Mutational analysis of an antibody Fv designed against peroxisome biogenesis protein 5

The target is peroxisome biogenesis protein 5 from Chlamydomonadales, and the sequence used may be a single domain of it. The modelled site is largely helical and combines hydrophobic and polar side chains with several arginines.

Target sequence: MRAWTNLGISYANLGEYDRSAAFYVRALGLNAAAEHVWGYLRTSLACSGRLELMGAVESKDLAALQTALPLE

Starting Fv: VH: QVQLVQSGAEVKKPGASVKVSCKASGYTGTDVLIHWVRQAPGQGLEWMGETPMGDGYITYNEKFKGKATMTRDTSTSTAYMELSSLRSEDTAVYYCTIEDFGKMALPYWGQGTLVTVSS VL: DIVMTQTPLSLSVTPGQPASISCRSSQSLVIEDDIIFLEWYLQKPGQSPKLLIYKGSIRESGVPDRFSGSGSGTGFTLKISRVEAEDVGVYYCFQGMDDPLTFGGGTKLEIK

Predicted complex (target, then binder):
């Protein structure tokens, strides 16, 4: 959980917001109750312009987010 | 540029409590994570927990749950660690340090706060 | 908990000679085959710890190039190509991958 969240923050600070979001989704896959990580994810998706995914963030649809934001 | 200034040394009797402060300055952004690390006399370094200065959970090393209480005041950029029910084995230097997320490492350390517990 | 085991516990080195410090973790510290959650710190006598190496091999700003870090998976090494008097202190490896975050037991470097 910690490593994935920190990777998300690290890549957000580099301006690589799509990869940042993918790491946050991986972290939430381990603990979907981590409310602050949902907030980080929202911010990175907004910065990347992936506004079509905001509905999934607000409904906490992890499966949809995992499909849309694969690592690689 | 990034600086961490900790509160001064404390001498306490067993059963008392102590609150150590760590004021951070010179950093940018809201995603600042402060860690607490202890070092008993002549011993190694031991991670105690972490406090986000923005949104996020305070995380404790399980060993220190119930002993340590970590808090923060975001308006003054200050983290606090309170140690309760002090015993002689709590005698140590307590460091705060800021994580640099780009490095995923701890490049900035406070000067340390010696807490001495003696009867 | 990820256990970090350092060897040797202490090291006495003639100035100008090389030194090598080993760190082994009980679990892999690598994510995505290339992201390494291993750091090295030096605590000089009477001082706070200072970051030397992060991500297994990257030197922190201001760290001399005689310091190098290597390794992956569960085995890591810090090397000092030519030890100087200012290198005296205790060296710690540290994993930032999983809670609780853990330091190695430390390696004391002395000049003989």
């Amino acid at each position: 959980m910690r490593a994935w969240t920190n990777l998300g923050i690290s890549y957000a600070n580099l301006g690589e917001y799509d990869r940042s979001a993918a790491f946050y989704v991986r972290a939430l896959g381990l603990n979907a109750a981590a409310e602050h990580v949902w907030g980080y994810l929202r911010t990175s998706l907004a910065c990347s312009g992936r506004l079509e995914l905001m509905g999934a963030v607000e409904s906490k649809d992890l499966a949809a987010l995992q499909t849309a934001l694969p690592l690689e | 540029q990034v600086q961490l200034v900790q509160s001064g040394a404390e001498v306490k009797k067993p059963g008392a409590s102590v609150k150590v402060s760590c004021k951070a300055s010179g950093y940018t952004g809201t995603d600042v994570l402060i860690h607490w690390v202890r070092q008993a006399p002549g011993q190694g370094l031991e991670w105690m927990g972490e406090t986000p200065m923005g949104d996020g959970y305070i995380t404790y090393n399980e060993k220190f749950k119930g002993k340590a209480t970590m808090t923060r005041d975001t308006s003054t950029s200050t983290a606090y660690m309170e140690l309760s029910s002090l015993r002689s084995e709590d005698t140590a230097v307590y460091y705060c340090t800021i994580e640099d997320f780009g490095k995923m490492a701890l490049p900035y350390w406070g000067q340390g706060t010696l807490v001495t517990v003696s009867s | 908990d990820i256990v970090m085991t350092q060897t040797p516990l202490s090291l006495s080195v003639t100035p100008g000679q090389p030194a090598s410090i080993s760190c082994r973790s009980s679990q892999s510290l690598v994510i995505e085959d290339d992201i390494i959650f291993l750091e090295w710190y030096l605590q000089k006598p009477g001082q706070s710890p200072k970051l030397l190496i992060y991500k297994g091999s990257i030197r922190e700003s201001g760290v001399p190039d005689r310091f190098s870090g290597s390794g992956s998976g569960t085995g890591f090494t810090l090397k000092i190509s030519r030890v100087e008097a200012e290198d005296v202190g205790v060296y710690y490896c540290f994993q930032g991958m999983d809670d609780p975050l853990t330091f190695g037991g430390g390696t004391k470097l002395e000049i003989k």

Numbering is sequential along each chain. Initially, heavy-chain E50 and E99 form salt bridges with target R2, heavy-chain F101 lies against target N6 and I9, and the light chain covers target A3, W4 and L7. Every structure and outcome here comes from computational prediction, and none from an experiment. Each variant is built on and compared with the baseline, the best design so far.

The first variant, heavy-chain D31R in CDR-H1, is predicted to stabilize binding. The aspartate only grazes target I9 and Y40, whereas the arginine rests against both and hydrogen-bonds to target Y24. Its longer reach probably accounts for the gain, and D31R enters the baseline.

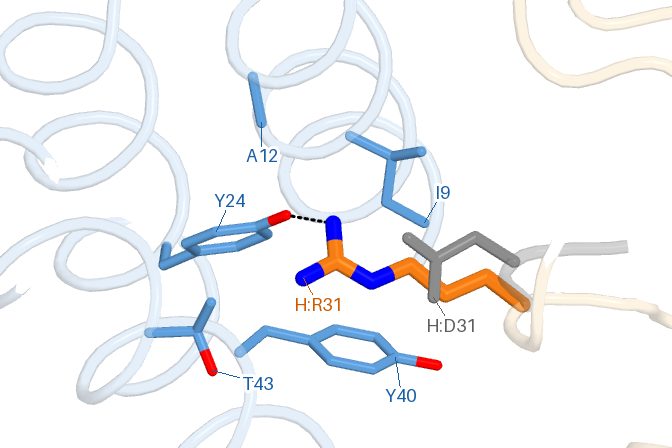
Heavy-chain D31R near target I9, Y24 and Y40, with the old side chain gray, the new one orange and target residues blue. Throughout, dashed lines are the polar contacts of just the one model drawn; the text goes by what most predictions agree on, which may be fewer bonds.

After light-chain E32I and I35Y in CDR-L1, predicted affinity is essentially unchanged. Light-chain I32 gives up a salt bridge to target R19, keeps contact with target F23 and adds W4. Light-chain Y35 retains target L7, extends to Y11 and F23, and hydrogen-bonds to Y11 and R19. The added contacts bring no net benefit, and the baseline stands.

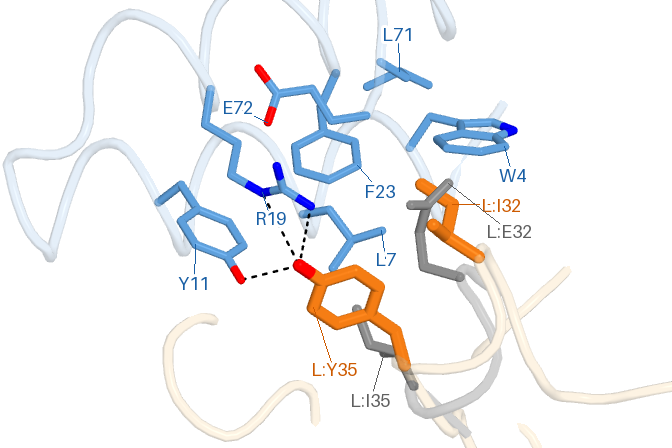
Light-chain E32I and I35Y with target W4, L7, Y11, R19 and F23.

The light-chain I35Y substitution alone is about neutral for computed affinity. The tyrosine makes the same new contacts, while light-chain E32 shifts from target F23 to W4. The contacts do not explain why the broader coverage gains nothing, and this variant is set aside.

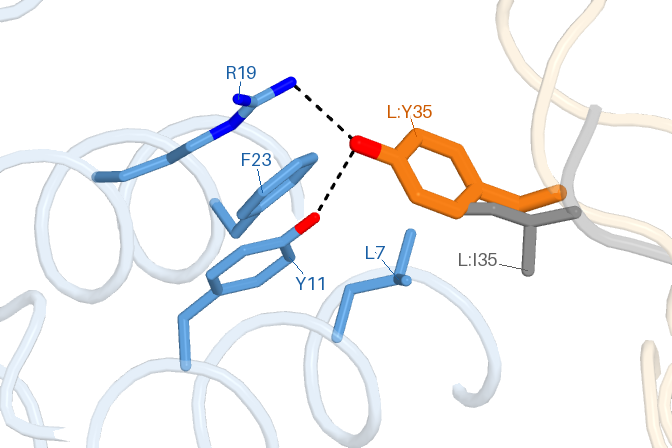
Light-chain I35Y with target L7, Y11, R19 and F23.

Owing to heavy-chain R31N and E99Y together with light-chain I35Y, the modelled complex strengthens greatly. Heavy-chain N31 loses the arginine's contacts. In CDR-H3, Y99 gives up the salt bridge to target R2 but keeps a hydrogen bond to target N6, and heavy-chain F101 gains packing and a backbone hydrogen bond with target S10. Light-chain Y35 again reaches target Y11, R19 and F23. Since I35Y alone is neutral, the gain appears to need at least one heavy-chain mutation, although their shares cannot be separated. All three are carried forward.

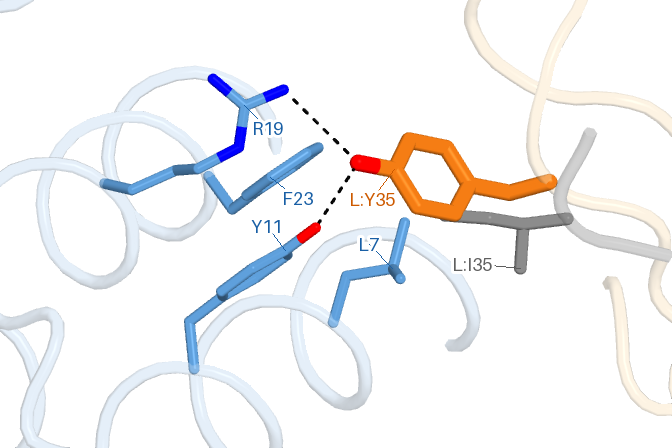
Light-chain I35Y in the triple variant, beside target L7, Y11, R19 and F23.

The next variant, light-chain F37W in CDR-L1, is predicted to destabilize binding. Either ring contacts target A3 and L7, but with tryptophan, light-chain I31 loses target L7, and light-chain E32 loses the salt bridge to target R26 and the contact with L71 that it has in the new baseline. The larger ring may displace its neighbours, and F37 is retained.

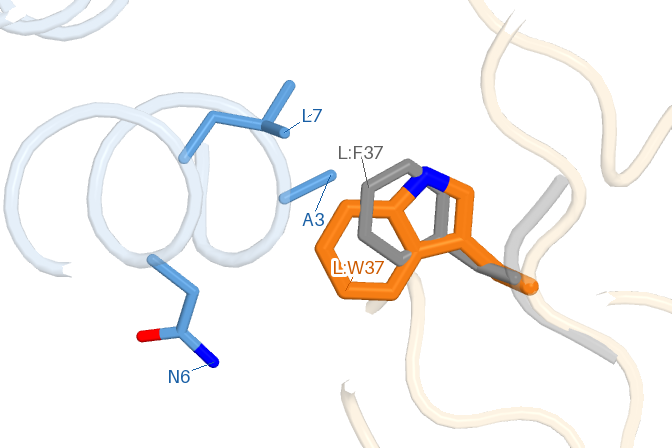
Light-chain F37W with target A3, N6 and L7.

After light-chain E32D, Y35W and G96Y, expected affinity is sharply reduced. The shorter light-chain D32 still pairs with target R26 but no longer reaches W4 or L71. Light-chain W35 covers the same patch as tyrosine without its hydrogen bonds to target Y11 and R19. In CDR-L3, Y96 presses against target R2, which glycine only skims. Heavy-chain F101 and M104 also lose packing with target N6. No single mutation can be blamed, and none is kept.

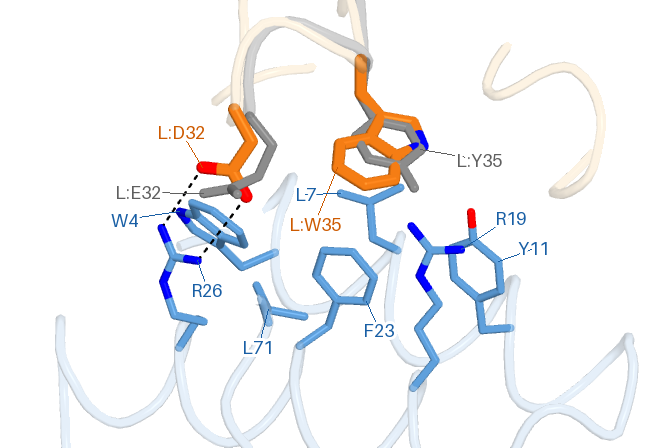
Light-chain Y35W and E32D with target W4, Y11, R19, R26 and L71.

The light-chain I31S substitution in CDR-L1 greatly reduces predicted affinity. Isoleucine spans target A3, W4 and L7, while the small, polar serine reaches only W4. Light-chain Y35 also loses its hold on target R19 and F23, which light-chain D33 picks up. This hydrophobic patch appears to need a nonpolar partner, and I31 stays.

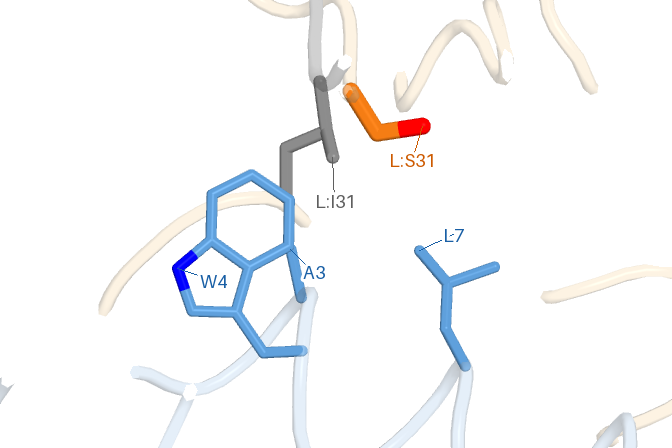
Light-chain I31S with target A3, W4 and L7.

With heavy-chain Y57H and Y99I, the modelled complex remains about as stable as before. In CDR-H2, histidine lies against target H36 as tyrosine does. Heavy-chain I99 lacks the hydrogen bond to target N6 and scarcely meets that residue, suggesting that the bond is dispensable. The baseline is unchanged.

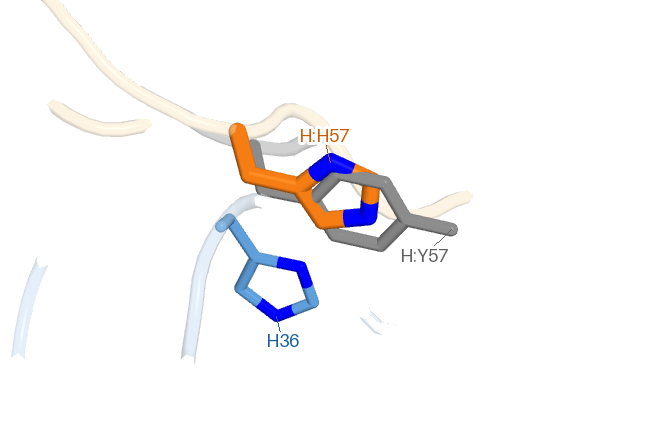
Heavy-chain Y57H beside target H36.

The heavy-chain Y57G variant is computed to destabilize binding and is dropped. Removing the ring eliminates packing against target H36 and leaves no persistent contact at this position. The lost surface is a likely cause, although glycine may also loosen the loop.

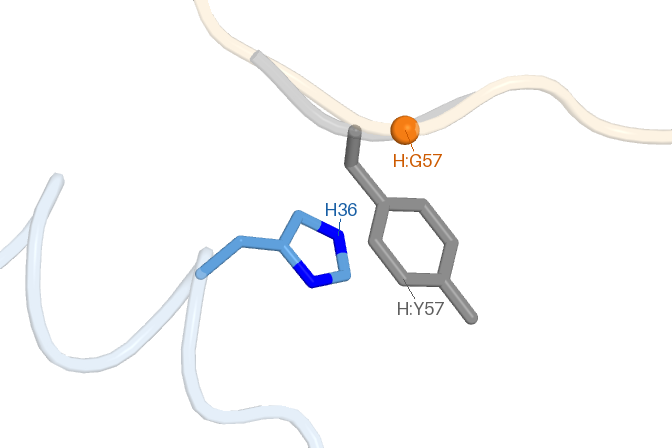
Heavy-chain Y57G beside target H36.

After heavy-chain F101Y in CDR-H3, predicted affinity is about the same. Both rings sit against target N6, I9 and S10, and the backbone hydrogen bond to S10 persists. The added hydroxyl finds no evident partner, and the baseline keeps phenylalanine.

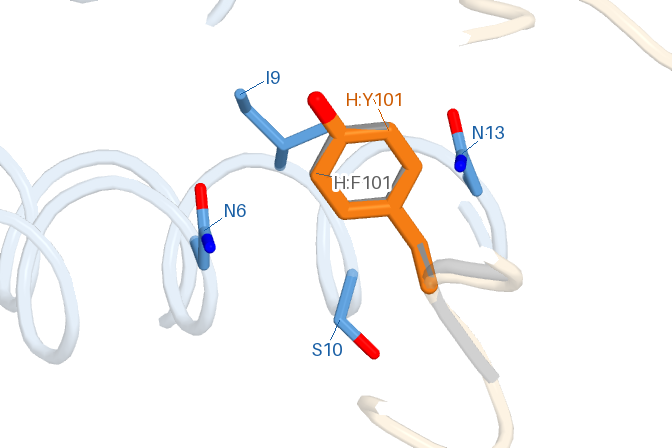
Heavy-chain F101Y with target N6, I9, S10 and N13.

The heavy-chain E50W and M104K substitutions together severely reduce expected affinity. In the baseline, E50 in CDR-H2 pairs with target R2, and M104 in CDR-H3 contacts target N6 and L7. The variant cannot be placed reliably on the target, so its contacts are unknown. Removing the acid or putting a charge beside leucine could each be costly, and both mutations are discarded.

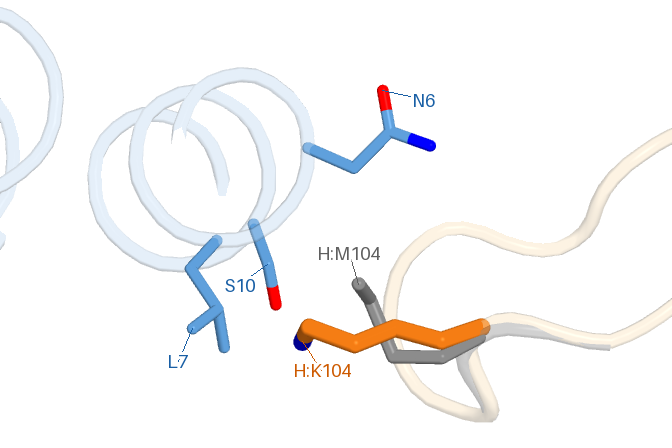
Heavy-chain M104K, laid onto the earlier design's pose, with target N6, L7 and S10.

Owing to light-chain F37W and D99E, the modelled complex weakens greatly. Tryptophan again preserves contact with target A3 and L7, while light-chain I31 loses both. In CDR-L3, E99 still touches target R2 but lacks the aspartate's salt bridge. The loss exceeds that of F37W alone, suggesting that the length of the acid matters as well as its charge. Neither mutation is adopted.

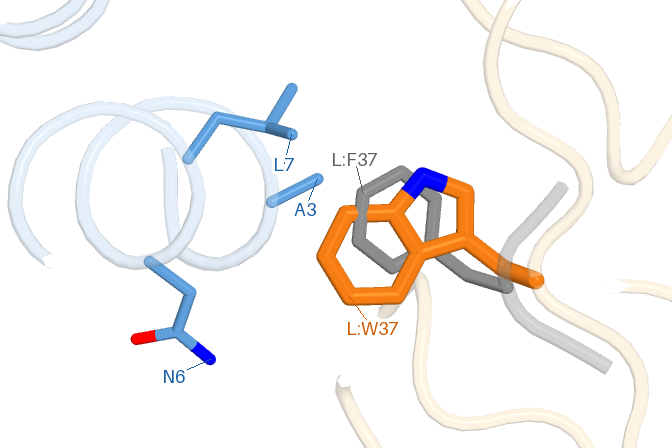
Light-chain F37W in the double variant, with target A3, N6 and L7.

The heavy-chain Y99T variant is predicted to be strongly destabilizing. Threonine makes no lasting target contact, heavy-chain F101 loses packing with target S10, and light-chain I31 loses target A3 and L7. The missing hydrogen bond to target N6 is an unlikely explanation, since the isoleucine variant also lacks it. A larger, more hydrophobic residue may instead support the surrounding loops, and Y99 remains.

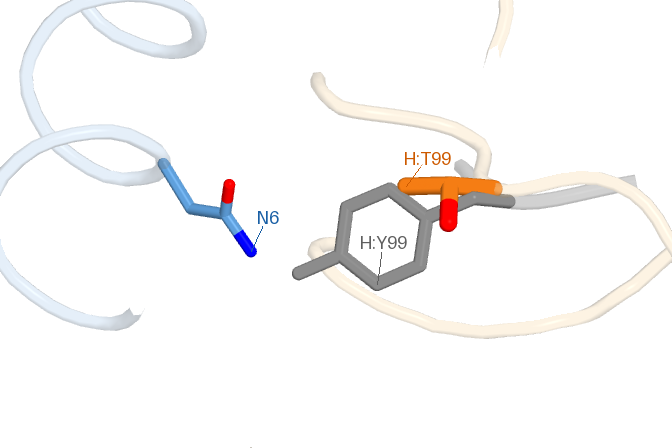
Heavy-chain Y99T near target N6.

After heavy-chain G102E in CDR-H3, computed affinity is effectively unchanged. Glycine only brushes target S10, and glutamate makes similarly marginal contact with target S10 and L14. The acid gains no charged partner and is not carried forward.

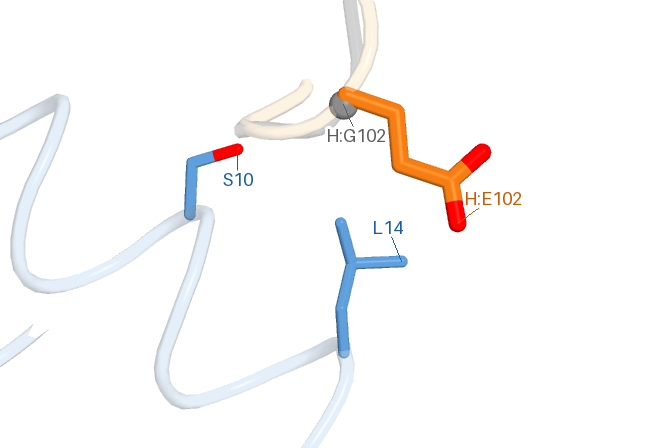
Heavy-chain G102E near target S10 and L14.

The heavy-chain Y57F and Y99T substitutions markedly reduce predicted affinity. Phenylalanine preserves the contact with target H36, but threonine again leaves target N6, with the same packing losses at heavy-chain F101 and light-chain I31. Because Y99T alone gives a large drop, it probably accounts for this one. The baseline stands.

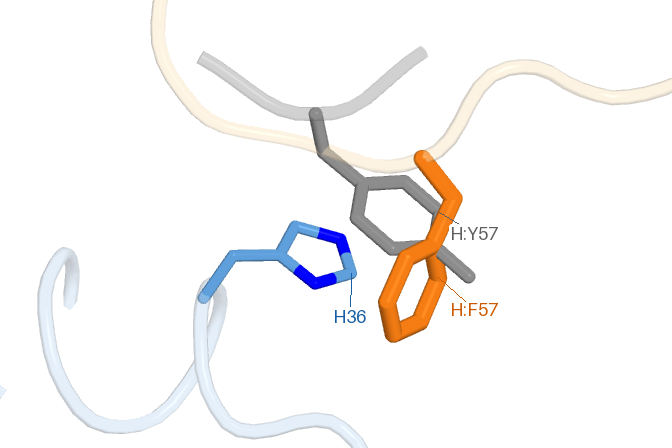
Heavy-chain Y57F beside target H36.

Owing to light-chain M97Y and L101P in CDR-L3, the modelled complex strengthens. Tyrosine keeps the backbone-to-backbone hydrogen bond with target A3 and adds packing against it, while proline contacts target R2 as leucine does. The extra packing or a stiffer loop could be responsible, but neither mutation is tested alone. Both are kept.

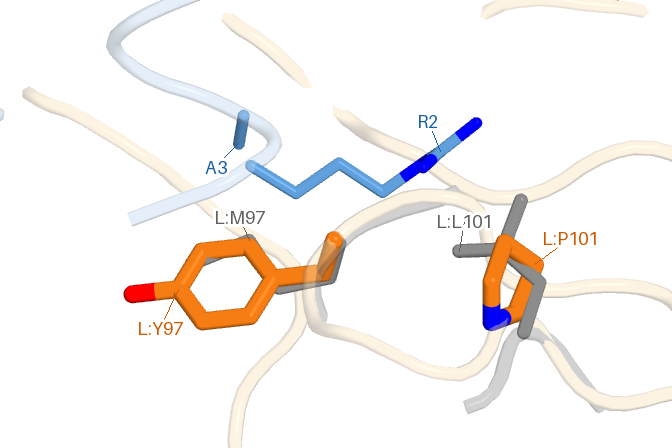
Light-chain M97Y and L101P with target R2 and A3.

This last variant is the best design overall and is predicted to bind far better than the starting Fv. It differs from the start by heavy-chain D31N and E99Y and light-chain I35Y, M97Y and L101P.

Final Fv: VH: QVQLVQSGAEVKKPGASVKVSCKASGYTGTNVLIHWVRQAPGQGLEWMGETPMGDGYITYNEKFKGKATMTRDTSTSTAYMELSSLRSEDTAVYYCTIYDFGKMALPYWGQGTLVTVSS VL: DIVMTQTPLSLSVTPGQPASISCRSSQSLVIEDDYIFLEWYLQKPGQSPKLLIYKGSIRESGVPDRFSGSGSGTGFTLKISRVEAEDVGVYYCFQGYDDPPTFGGGTKLEIK

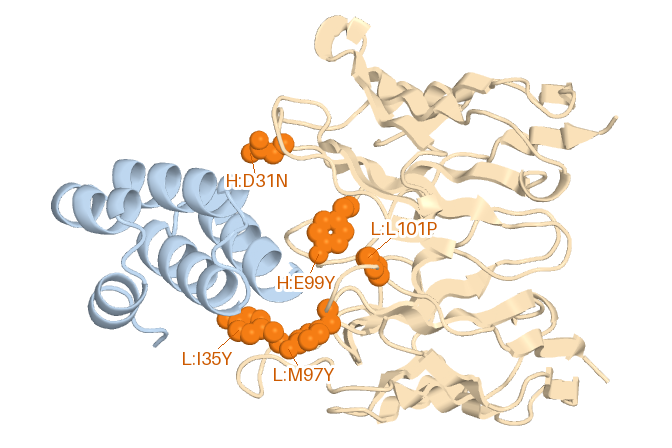
The final complex, with the target pale blue, the binder pale orange and side chains that differ from the start as orange spheres.

The predictions favor nonpolar cover for target A3, W4, L7 and I9, supplied by light-chain I31, F37 and Y97 and heavy-chain F101 and M104. Around this core, they favor acids facing arginines: heavy-chain E50 and light-chain D99 at target R2, and light-chain E32 at target R26. Heavy-chain position 57 suits a ring against target H36, and heavy-chain position 99 appears to need hydrophobic bulk. Light-chain Y35, which hydrogen-bonds to target Y11 and R19, accompanies a gain only alongside heavy-chain N31 and Y99, and light-chain Y97 and P101 are supported only as a pair.

The predictions disfavor serine at light-chain 31, tryptophan at light-chain 37, glycine at heavy-chain 57 and threonine at heavy-chain 99. On evidence from combined mutations only, they also argue against lengthening light-chain D99, pairing heavy-chain E50W with M104K, and combining light-chain E32D, Y35W and G96Y.